# Shaping an antibody Fv against a DUF4440 protein

The starting design is an antibody Fv modelled against a DUF4440 domain-containing protein from Pseudomonadota.

Target: MNAIIIPSLSLLLSLEEGVWRAFVAGDADADAALLDDDFVGVYASGFSNRDEHVAPLRAGPAAVRYQLDQARLVWAAPGAGLLSYRAQWLRPNAEQEETMYISSLWLRRDGRWRNLFSQDTPVP

Starting design: VH: EVQLVESGGGLVQPGGSLRLSCAASGYTFDDDLINWVRQAPGKGLEWMGWIQTISGYTIYADSVKGRFTFSLDTSKSTAYLQMNSLRAEDTAVYYCAREYSLRGLDYWGQGTLVTVSS VL: DIQMTQSPSSLSASVGDRVTITCKASQNINNFLAWYQQKPGKAPKALIYSASTLQSGVPYRFSGSGSGTDFTLTISSLQPEDFATYYCQQTLSRRETFGQGTKVEIK

Co-folded model of the target and the binder:
């Protein structure tokens, strides 16, 4: 039993980039596969569950382009890690790039890493 | 290695049409923007717009909106620029360039010359 | 559209000189600025993105600085291969715009 993996910064960032690639691709199934059944997103628009996070991607991409930087591993334990980073990105139909600071909690469940929690802090 | 190759330039009369191609290789053609940029003889760079390779979503500069159309053939990793109702002021070298992430236009084609003259 | 104004329009310099080129945006563009080099008859080449980050393979004598509206490209010790035209570009807006260019010539 491969029970105890303490995630590295590069592992968590790679998982987070998987979500962002799903945004660019409009790939609802890829997004869903990375989210935990009990996912909670905390956004300026309010709370989001897994289905609400995934559903917009069935209508197309959620991002035109993005860049992640300033990543840090805030906390890690066996089977869990908290990643914080800066995102700069352009949404479809937006005139200009946005900047956000994002925190994401990843858990290992059933042999796979799943995003349990994400919170965005927009830069005014 | 990432490469972009433009083709399809040439001499065309005012009011005519021309289609340029931008063939991409050396990377997966599905997570970037292909920008079109032109440069009139002796002049600076003019941004014309871009197309998102995964979706076909397009943004055009005002100077070409309505006359020029971007499109894709993803099975050939190729972007197209359809130019209609050409005018003398459209004479330029036309470049395609890849925009990946916020890294600007990191790879450029060699350019193809379009001359609009009677 | 966001206007980008470069200065000077041209300059003459000798090999070994420190060269500075400025780019001013018509509004705050944060750090969403790129720099390009173009030699005659050639396609532009990317130098810098995000105002100060060097593209891969670009020599360290090139550097970028600034944020907001005022940006600078610096060549610390000009080399023969650096005689070219340099362009800035804002990438804040989905409607990306170039500066008019700065030609660097042999003195």
């Amino acid at each position: 039993m491969n029970a105890i993996i303490i995630p590295s910064l590069s592992l968590l960032l790679s998982l987070e980039e998987g979500v962002w690639r799903a945004f660019v691709a409009g790939d609802a199934d890829a997004d869903a596969a990375l989210l935990d059944d009990d996912f909670v997103g905390v956004y300026a628009s309010g709370f989001s569950n897994r289905d609400e996070h995934v559903a917009p991607l069935r209508a197309g991409p959620a991002a035109v382009r993005y860049q992640l930087d300033q990543a840090r591993l805030v906390w890690a334990a066996p089977g869990a890690g908290l990643l914080s980073y800066r995102a700069q990105w352009l949404r479809p139909n937006a005139e200009q790039e946005e900047t956000m600071y994002i925190s994401s909690l990843w858990l290992r469940r059933d042999g796979r890493w799943r995003n349990l929690f994400s919170q965005d802090t927009p830069v005014p | 290695e990432v490469q972009l190759v433009e083709s399809g330039g040439g001499l065309v009369q005012p009011g005519g049409s021309l289609r340029l191609s931008c063939a991409a290789s050396g990377y997966t053609f599905d997570d970037d923007l292909i920008n079109w940029v032109r440069q009139a003889p002796g002049k600076g760079l003019e941004w014309m717009g871009w197309i998102q390779t995964i979706s076909g979503y397009t943004i055009y500069a005002d100077s070409v909106k309505g006359r020029f159309t971007f499109s894709l053939d993803t099975s050939k990793s190729t972007a197209y620029l359809q130019m209609n109702s050409l005018r003398a002021e459209d004479t330029a070298v036309y470049y395609c360039a890849r925009e990946y992430s916020l890294r600007g236009l990191d790879y450029w084609g060699q350019g193809t010359l379009v001359t609009v003259s009677s | 559209d966001i206007q980008m104004t470069q200065s000077p329009s041209s300059l003459s310099a000798s090999v070994g000189d420190r060269v500075t080129i400025t780019c001013k945006a018509s509004q705050n563009i944060n750090n969403f600025l790129a720099w390009y080099q173009q030699k005659p008859g050639k396609a532009p080449k990317a130098l810098i993105y995000s105002a100060s980050t060097l593209q891969s393979g670009v020599p360290y004598r090139f550097s970028g600085s600034g944020s907001g509206t005022d940006f600078t490209l610096t060549i610390s010790s000009l080399q023969p291969e650096d005689f070219a035209t340099y362009y800035c570009q804002q990438t804040l807006s989905r409607r990306e715009t170039f500066g008019q260019g700065t030609k660097v010539e042999i003195k």

Numbering runs sequentially along each chain. Heavy-chain L33, W50 and Y57 gather around target V64, while heavy-chain E99 and light-chain E96 form salt bridges with target R65. Light-chain L92 and R94 pair backbone to backbone with the target loop spanning E95 to E97. All structures and binding effects here are computed, not measured.

## Step 1: I54→M, Y57→S, S101→Y

Do heavy-chain I54→M, Y57→S and S101→Y weaken binding?

Prediction: Yes, greatly.

Originally, I54 touches target A25, Y57 covers target V64 and P92, and S101 hydrogen-bonds to the target Y66 backbone. The variant cannot be placed reliably, so contacts cannot identify the cause. The starting design remains the current lead.

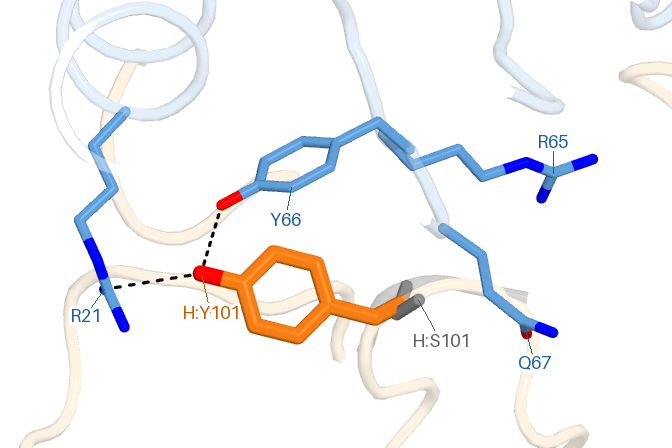
Heavy-chain S101→Y, old side chain gray and new orange, with target R21, R65, Y66 and Q67 in blue. Throughout, dashed lines are the polar contacts of just the one model drawn; some don't hold up in repeat predictions, and the text doesn't count them.

## Step 2: Y57→F, F32→N, S50→D

Would heavy-chain Y57→F with light-chain F32→N and S50→D bind better or worse than the current lead?

Prediction: Far worse.

No dependable pose emerges. Removing the F32 ring from target Q88 and E97 may contribute, since S50 only grazes target Q67. None is kept.

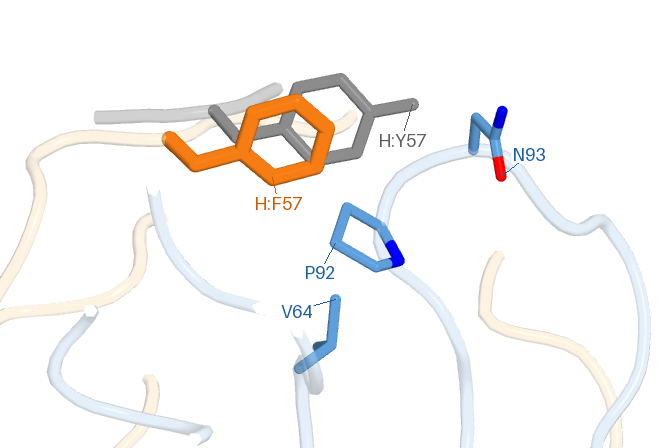
Heavy-chain Y57→F with target V64, P92 and N93.

## Step 3: S101→G, L92→R, R94→N

Up, down or flat: where does binding go with heavy-chain S101→G and light-chain L92→R and R94→N?

Prediction: Sharply up.

R92 keeps leucine's backbone pairing, adding a salt bridge to target E97 and a hydrogen bond to target Q96. N94 exchanges target E95 for hydrogen bonds to target R65 and the A94 backbone. G101 bonds through its backbone to target R65, replacing serine's link to Y66. Heavy-chain D30 and D31 also gain salt bridges to target R21. Credit cannot be divided, and all three mutations enter the current lead.

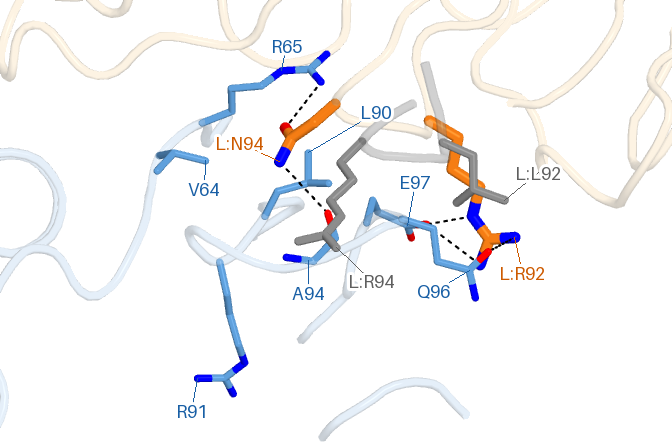
Light-chain R94→N and L92→R with target R65, A94, Q96 and E97.

## Step 4: I54→L

Does heavy-chain I54→L make this a weaker binder?

Prediction: No, a stronger one.

Both side chains rest against target R21, V24 and A25, so the contacts leave the gain unexplained. Leucine's branching may fit this helix better. It joins the current lead.

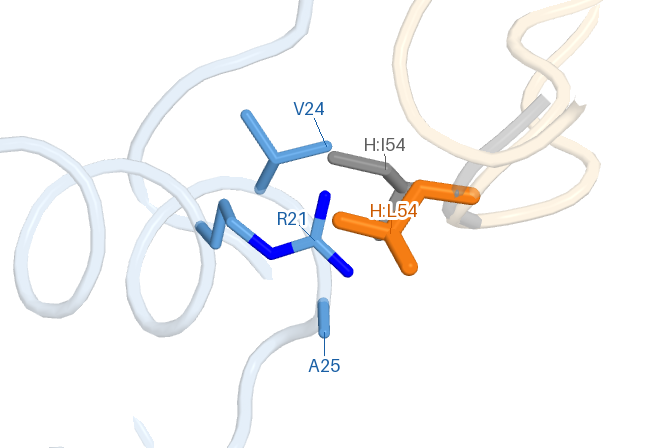
Heavy-chain I54→L with target R21, V24 and A25.

## Step 5: L54→K, T91→V

Would heavy-chain L54→K with light-chain T91→V bind better or worse?

Prediction: Worse than the current lead.

V91 preserves the backbone bond to target R65, but K54 loses leucine's contact with target R21. A positive charge may be unwelcome beside that arginine, though the mutation is not isolated. Both are dropped.

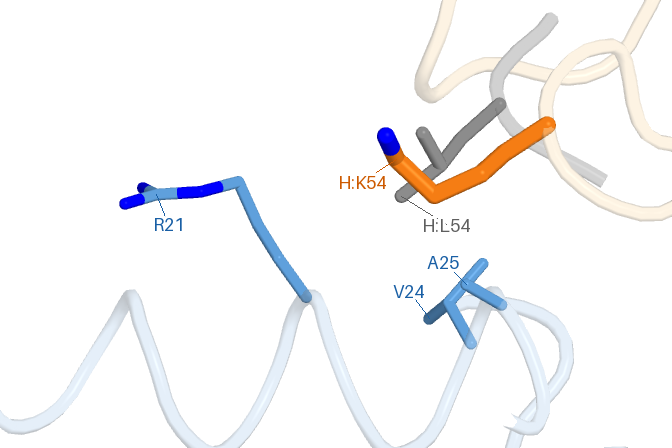
Heavy-chain L54→K with target R21, V24 and A25.

## Step 6: Y57→F

Up, down or flat: how does heavy-chain Y57→F alone affect binding?

Prediction: Flat.

Either ring covers target V64 and P92, so the hydroxyl seems dispensable. This points toward the light-chain mutations in step 2, although the background differs. Tyrosine stays.

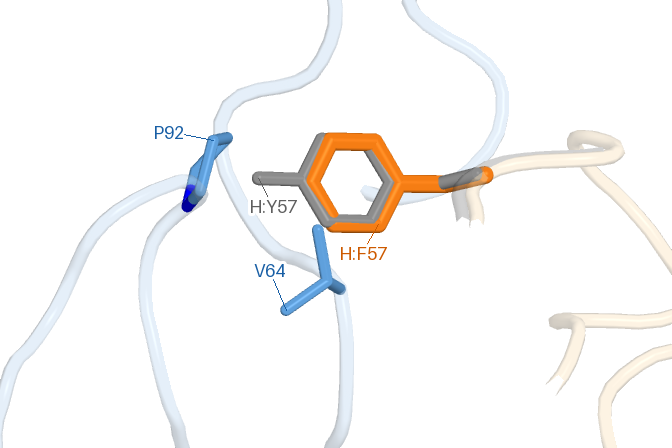
Heavy-chain Y57→F with target V64 and P92.

## Step 7: D31→G, Y100→L, N94→R

Do heavy-chain D31→G and Y100→L with light-chain N94→R weaken binding?

Prediction: Yes, severely.

G31 gives up aspartate's salt bridge to target R21 and hydrogen bond to target Y66. L100 only brushes target Q67 and loses tyrosine's bond to the target L68 backbone. R94 regains target E95, apparently without compensating. All are discarded.

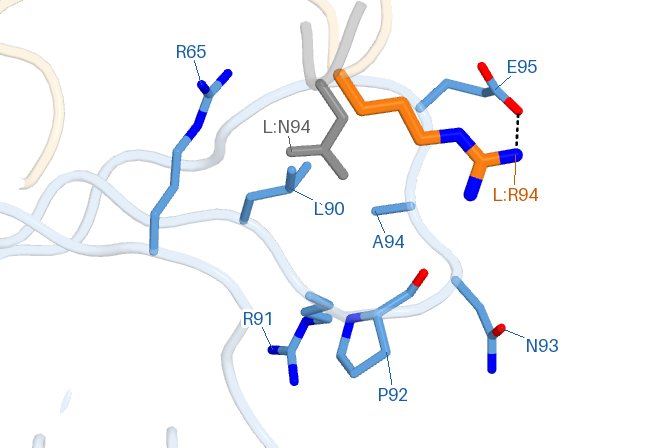
Light-chain N94→R with target R65, L90, P92 and E95.

## Step 8: D30→T, R92→F

Would heavy-chain D30→T with light-chain R92→F bind better or worse than the current lead?

Prediction: Much worse.

Each removes a salt bridge, D30's to target R21 and R92's to target E97. Backbone pairing with E97 survives, suggesting that one or both charges matter. Neither mutation is kept.

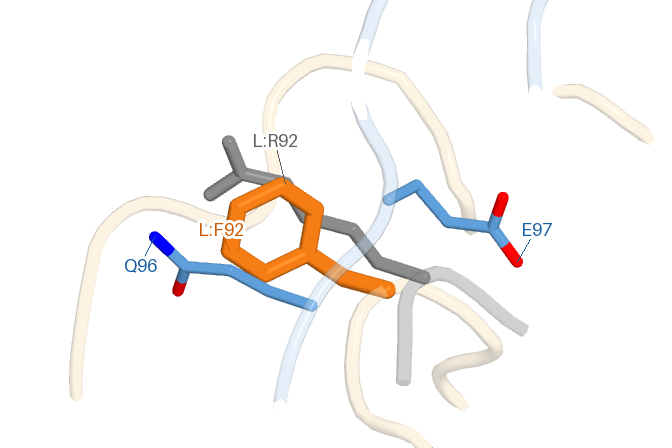
Light-chain R92→F with target Q96 and E97.

## Step 9: Y100→M, L102→P

Up, down or flat: what do heavy-chain Y100→M and L102→P do to binding?

Prediction: Steeply down.

M100 loses tyrosine's hold on target Q67 and L68. P102 loses leucine's packing and backbone bond to target Q67, and the pose shifts. Proline, rigid and lacking an amide hydrogen, may distort the loop, but either mutation could be responsible. The current lead stands.

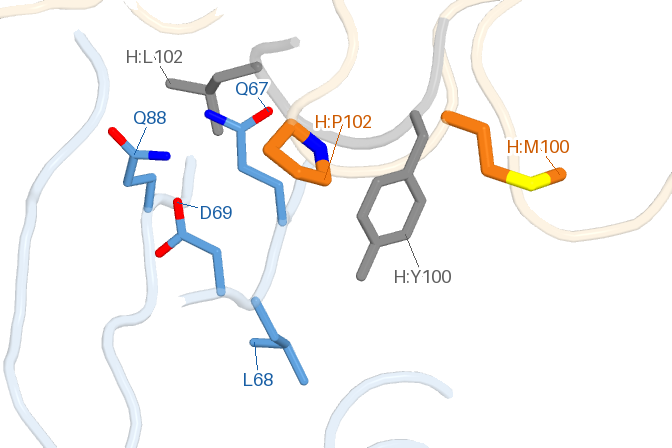
Heavy-chain L102→P and Y100→M with target Q67, L68, D69 and Q88, the old binder overlaid on the new pose.

## Step 10: D31→W, L33→I, Y57→G

Do heavy-chain D31→W, L33→I and Y57→G make this a weaker binder?

Prediction: Yes, far weaker.

In the current lead, D31 engages target R21 and Y66, L33 meets target R65, and Y57 covers target V64 and P92. Crowding at 31 or a gap at 57 is plausible, but no trustworthy pose confirms either. None carries forward.

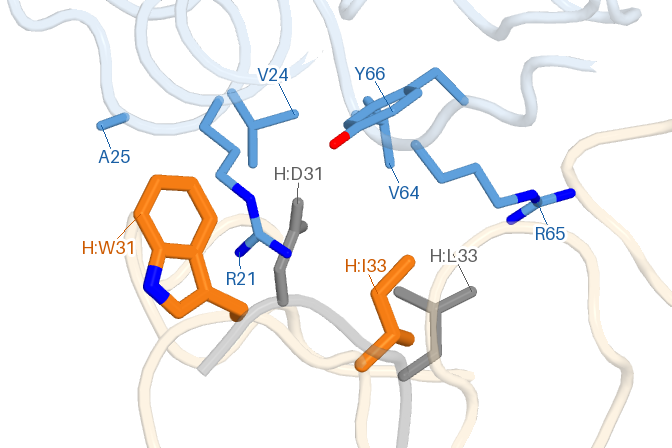
Heavy-chain D31→W and L33→I with target R21, V64, R65 and Y66.

## Step 11: E99→Q

Would heavy-chain E99→Q bind better or worse than the current lead?

Prediction: Neither; about the same.

Its salt bridge to target R65 disappears, as do light-chain hydrogen bonds to that arginine. The contacts do not explain this tolerance, though light-chain E96 may supply enough countercharge. Glutamate stays.

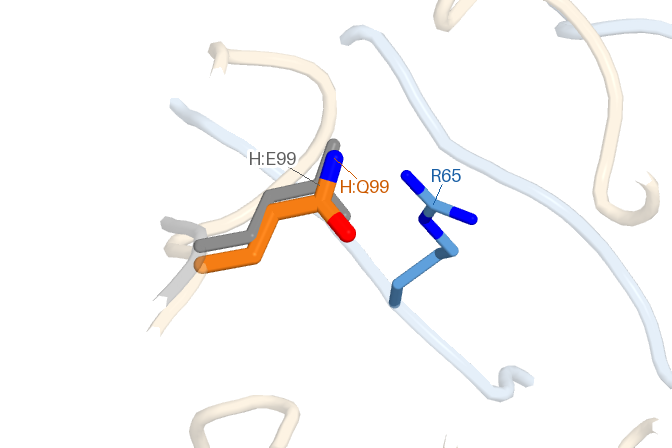
Heavy-chain E99→Q with target R65.

## Step 12: D31→N, G101→R

Up, down or flat: how do heavy-chain D31→N and G101→R affect binding?

Prediction: Up.

Where glycine offers only a backbone bond to target R65, R101 forms a salt bridge with target E17 and both lies against and hydrogen-bonds to target Y66. N31 keeps its own bond to Y66 but surrenders the bridge to target R21. Arginine's reach plausibly drives the gain, though neither mutation is tested alone. Both enter the current lead.

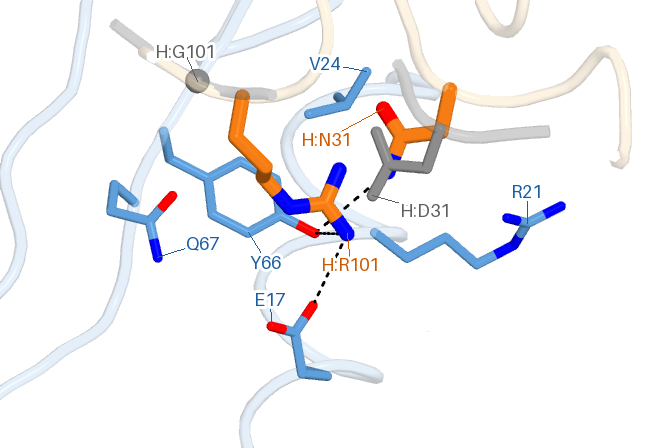
Heavy-chain G101→R and D31→N with target E17, R21 and Y66.

## Step 13: D30→T, R92→Y, N94→K

Do heavy-chain D30→T and light-chain R92→Y and N94→K weaken binding?

Prediction: Yes, they do.

The salt bridges to target R21 and E97 vanish. K94 gains one to target E95 but abandons asparagine's bonds to the target backbone at R91, P92 and A94. The trade appears unfavorable, and the current lead stays.

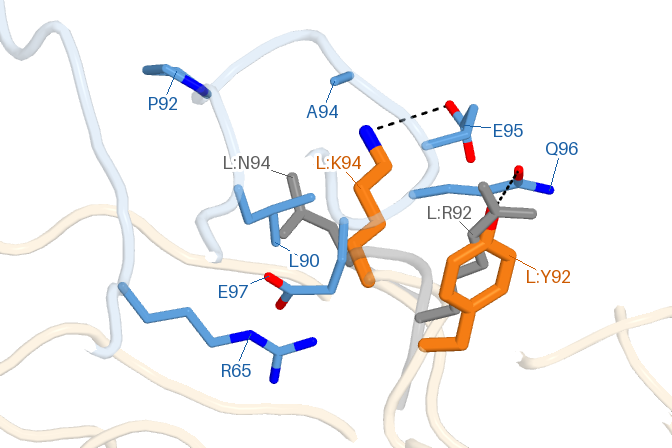
Light-chain N94→K and R92→Y with target P92, A94, E95 and E97.

## Step 14: L54→H

Would heavy-chain L54→H bind better or worse than the current lead?

Prediction: Worse.

Histidine retains leucine's contacts and adds a hydrogen bond to the target R21 backbone, while light-chain R92 loses its backbone pairing with target E97. Burying a polar ring may cost more than the new bond repays. Leucine remains.

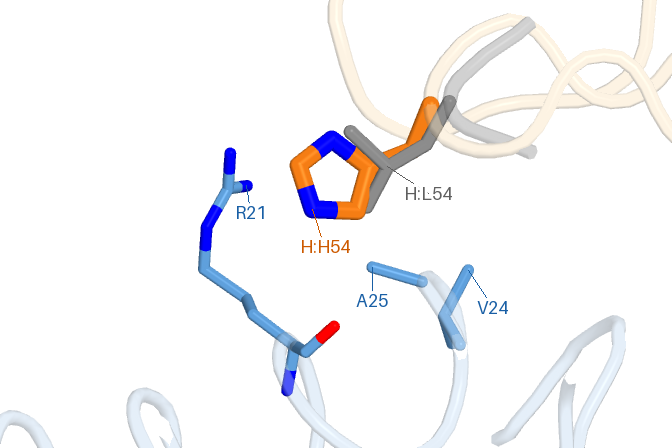
Heavy-chain L54→H with target R21, V24 and A25.

## Step 15: I59→L

Up, down or flat: what does heavy-chain I59→L do to binding?

Prediction: Flat.

Isoleucine only skims target P92 and leucine makes no lasting contact, so little seems at stake. Isoleucine is retained.

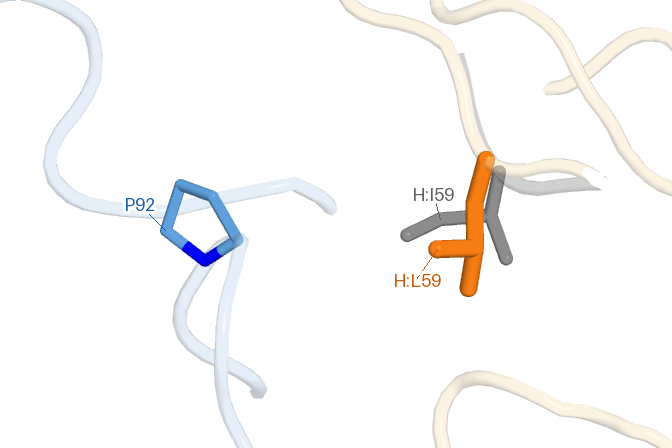
Heavy-chain I59→L with target P92.

## Step 16: W50→M, R101→T, E96→Q

Do heavy-chain W50→M and R101→T with light-chain E96→Q weaken binding?

Prediction: Yes, by a wide margin.

M50 scarcely reaches target V64, where tryptophan packs. T101 touches target Q67 instead of E17 and Y66, and light-chain Q96 lacks the salt bridge to target R65. Any of these losses could matter, and no mutation is kept.

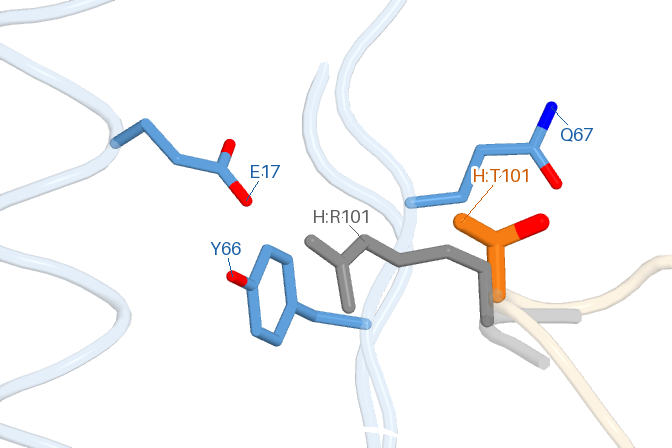
Heavy-chain R101→T with target E17, Y66 and Q67.

## Step 17: R103→Y, R92→W

Would heavy-chain R103→Y with light-chain R92→W bind better or worse?

Prediction: Worse than the current lead.

Position 103 hardly meets target Q67 either way. W92 keeps the packing and backbone pairing but loses the salt bridge to target E97, which also loses its bond to light-chain N30. The missing charge at 92 is the likelier cause. Both mutations are dropped.

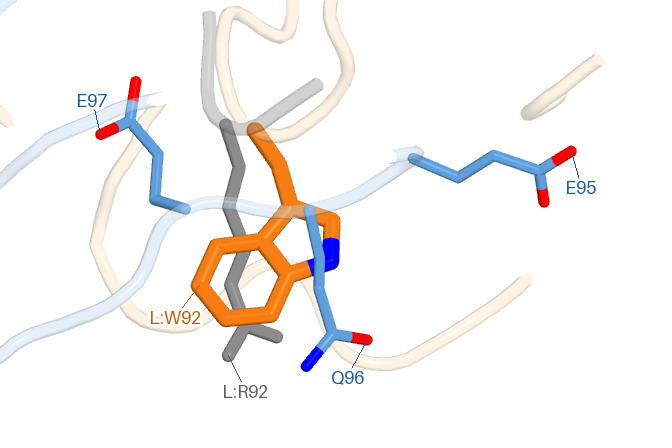
Light-chain R92→W with target E95, Q96 and E97.

## What this target wants

The best design comes from step 12 and is predicted to bind far better than the start. It carries heavy-chain D31→N, I54→L and S101→R, with light-chain L92→R and R94→N.

Final design: VH: EVQLVESGGGLVQPGGSLRLSCAASGYTFDNDLINWVRQAPGKGLEWMGWIQTLSGYTIYADSVKGRFTFSLDTSKSTAYLQMNSLRAEDTAVYYCAREYRLRGLDYWGQGTLVTVSS VL: DIQMTQSPSSLSASVGDRVTITCKASQNINNFLAWYQQKPGKAPKALIYSASTLQSGVPYRFSGSGSGTDFTLTISSLQPEDFATYYCQQTRSNRETFGQGTKVEIK

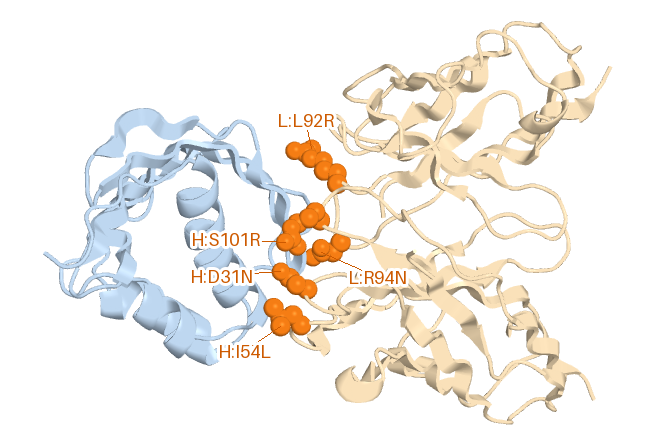
The final complex, target pale blue and binder pale orange, with side chains that differ from the start as orange spheres.

The predictions favor complementary charges: heavy-chain D30 against target R21, heavy-chain R101 against target E17, light-chain R92 against target E97, and light-chain E96 against target R65. They also favor compact hydrogen-bonding side chains, with light-chain N94 at the target's loop backbone and heavy-chain N31 at target Y66. These preferences are inferred from combined mutations.

Single mutations give the clearest lesson: on the target helix, heavy-chain 54 is predicted to prefer leucine to isoleucine or histidine. Heavy-chain Y57→F, I59→L and E99→Q each appear tolerated.

Finally, the predictions favor keeping aromatic rings at heavy-chain 50, 57 and 100 and light-chain 32, and leucine at heavy-chain 102. With the same caution about combined mutations, they argue against aromatics at light-chain 92, lysine at heavy-chain 54 and proline at heavy-chain 102.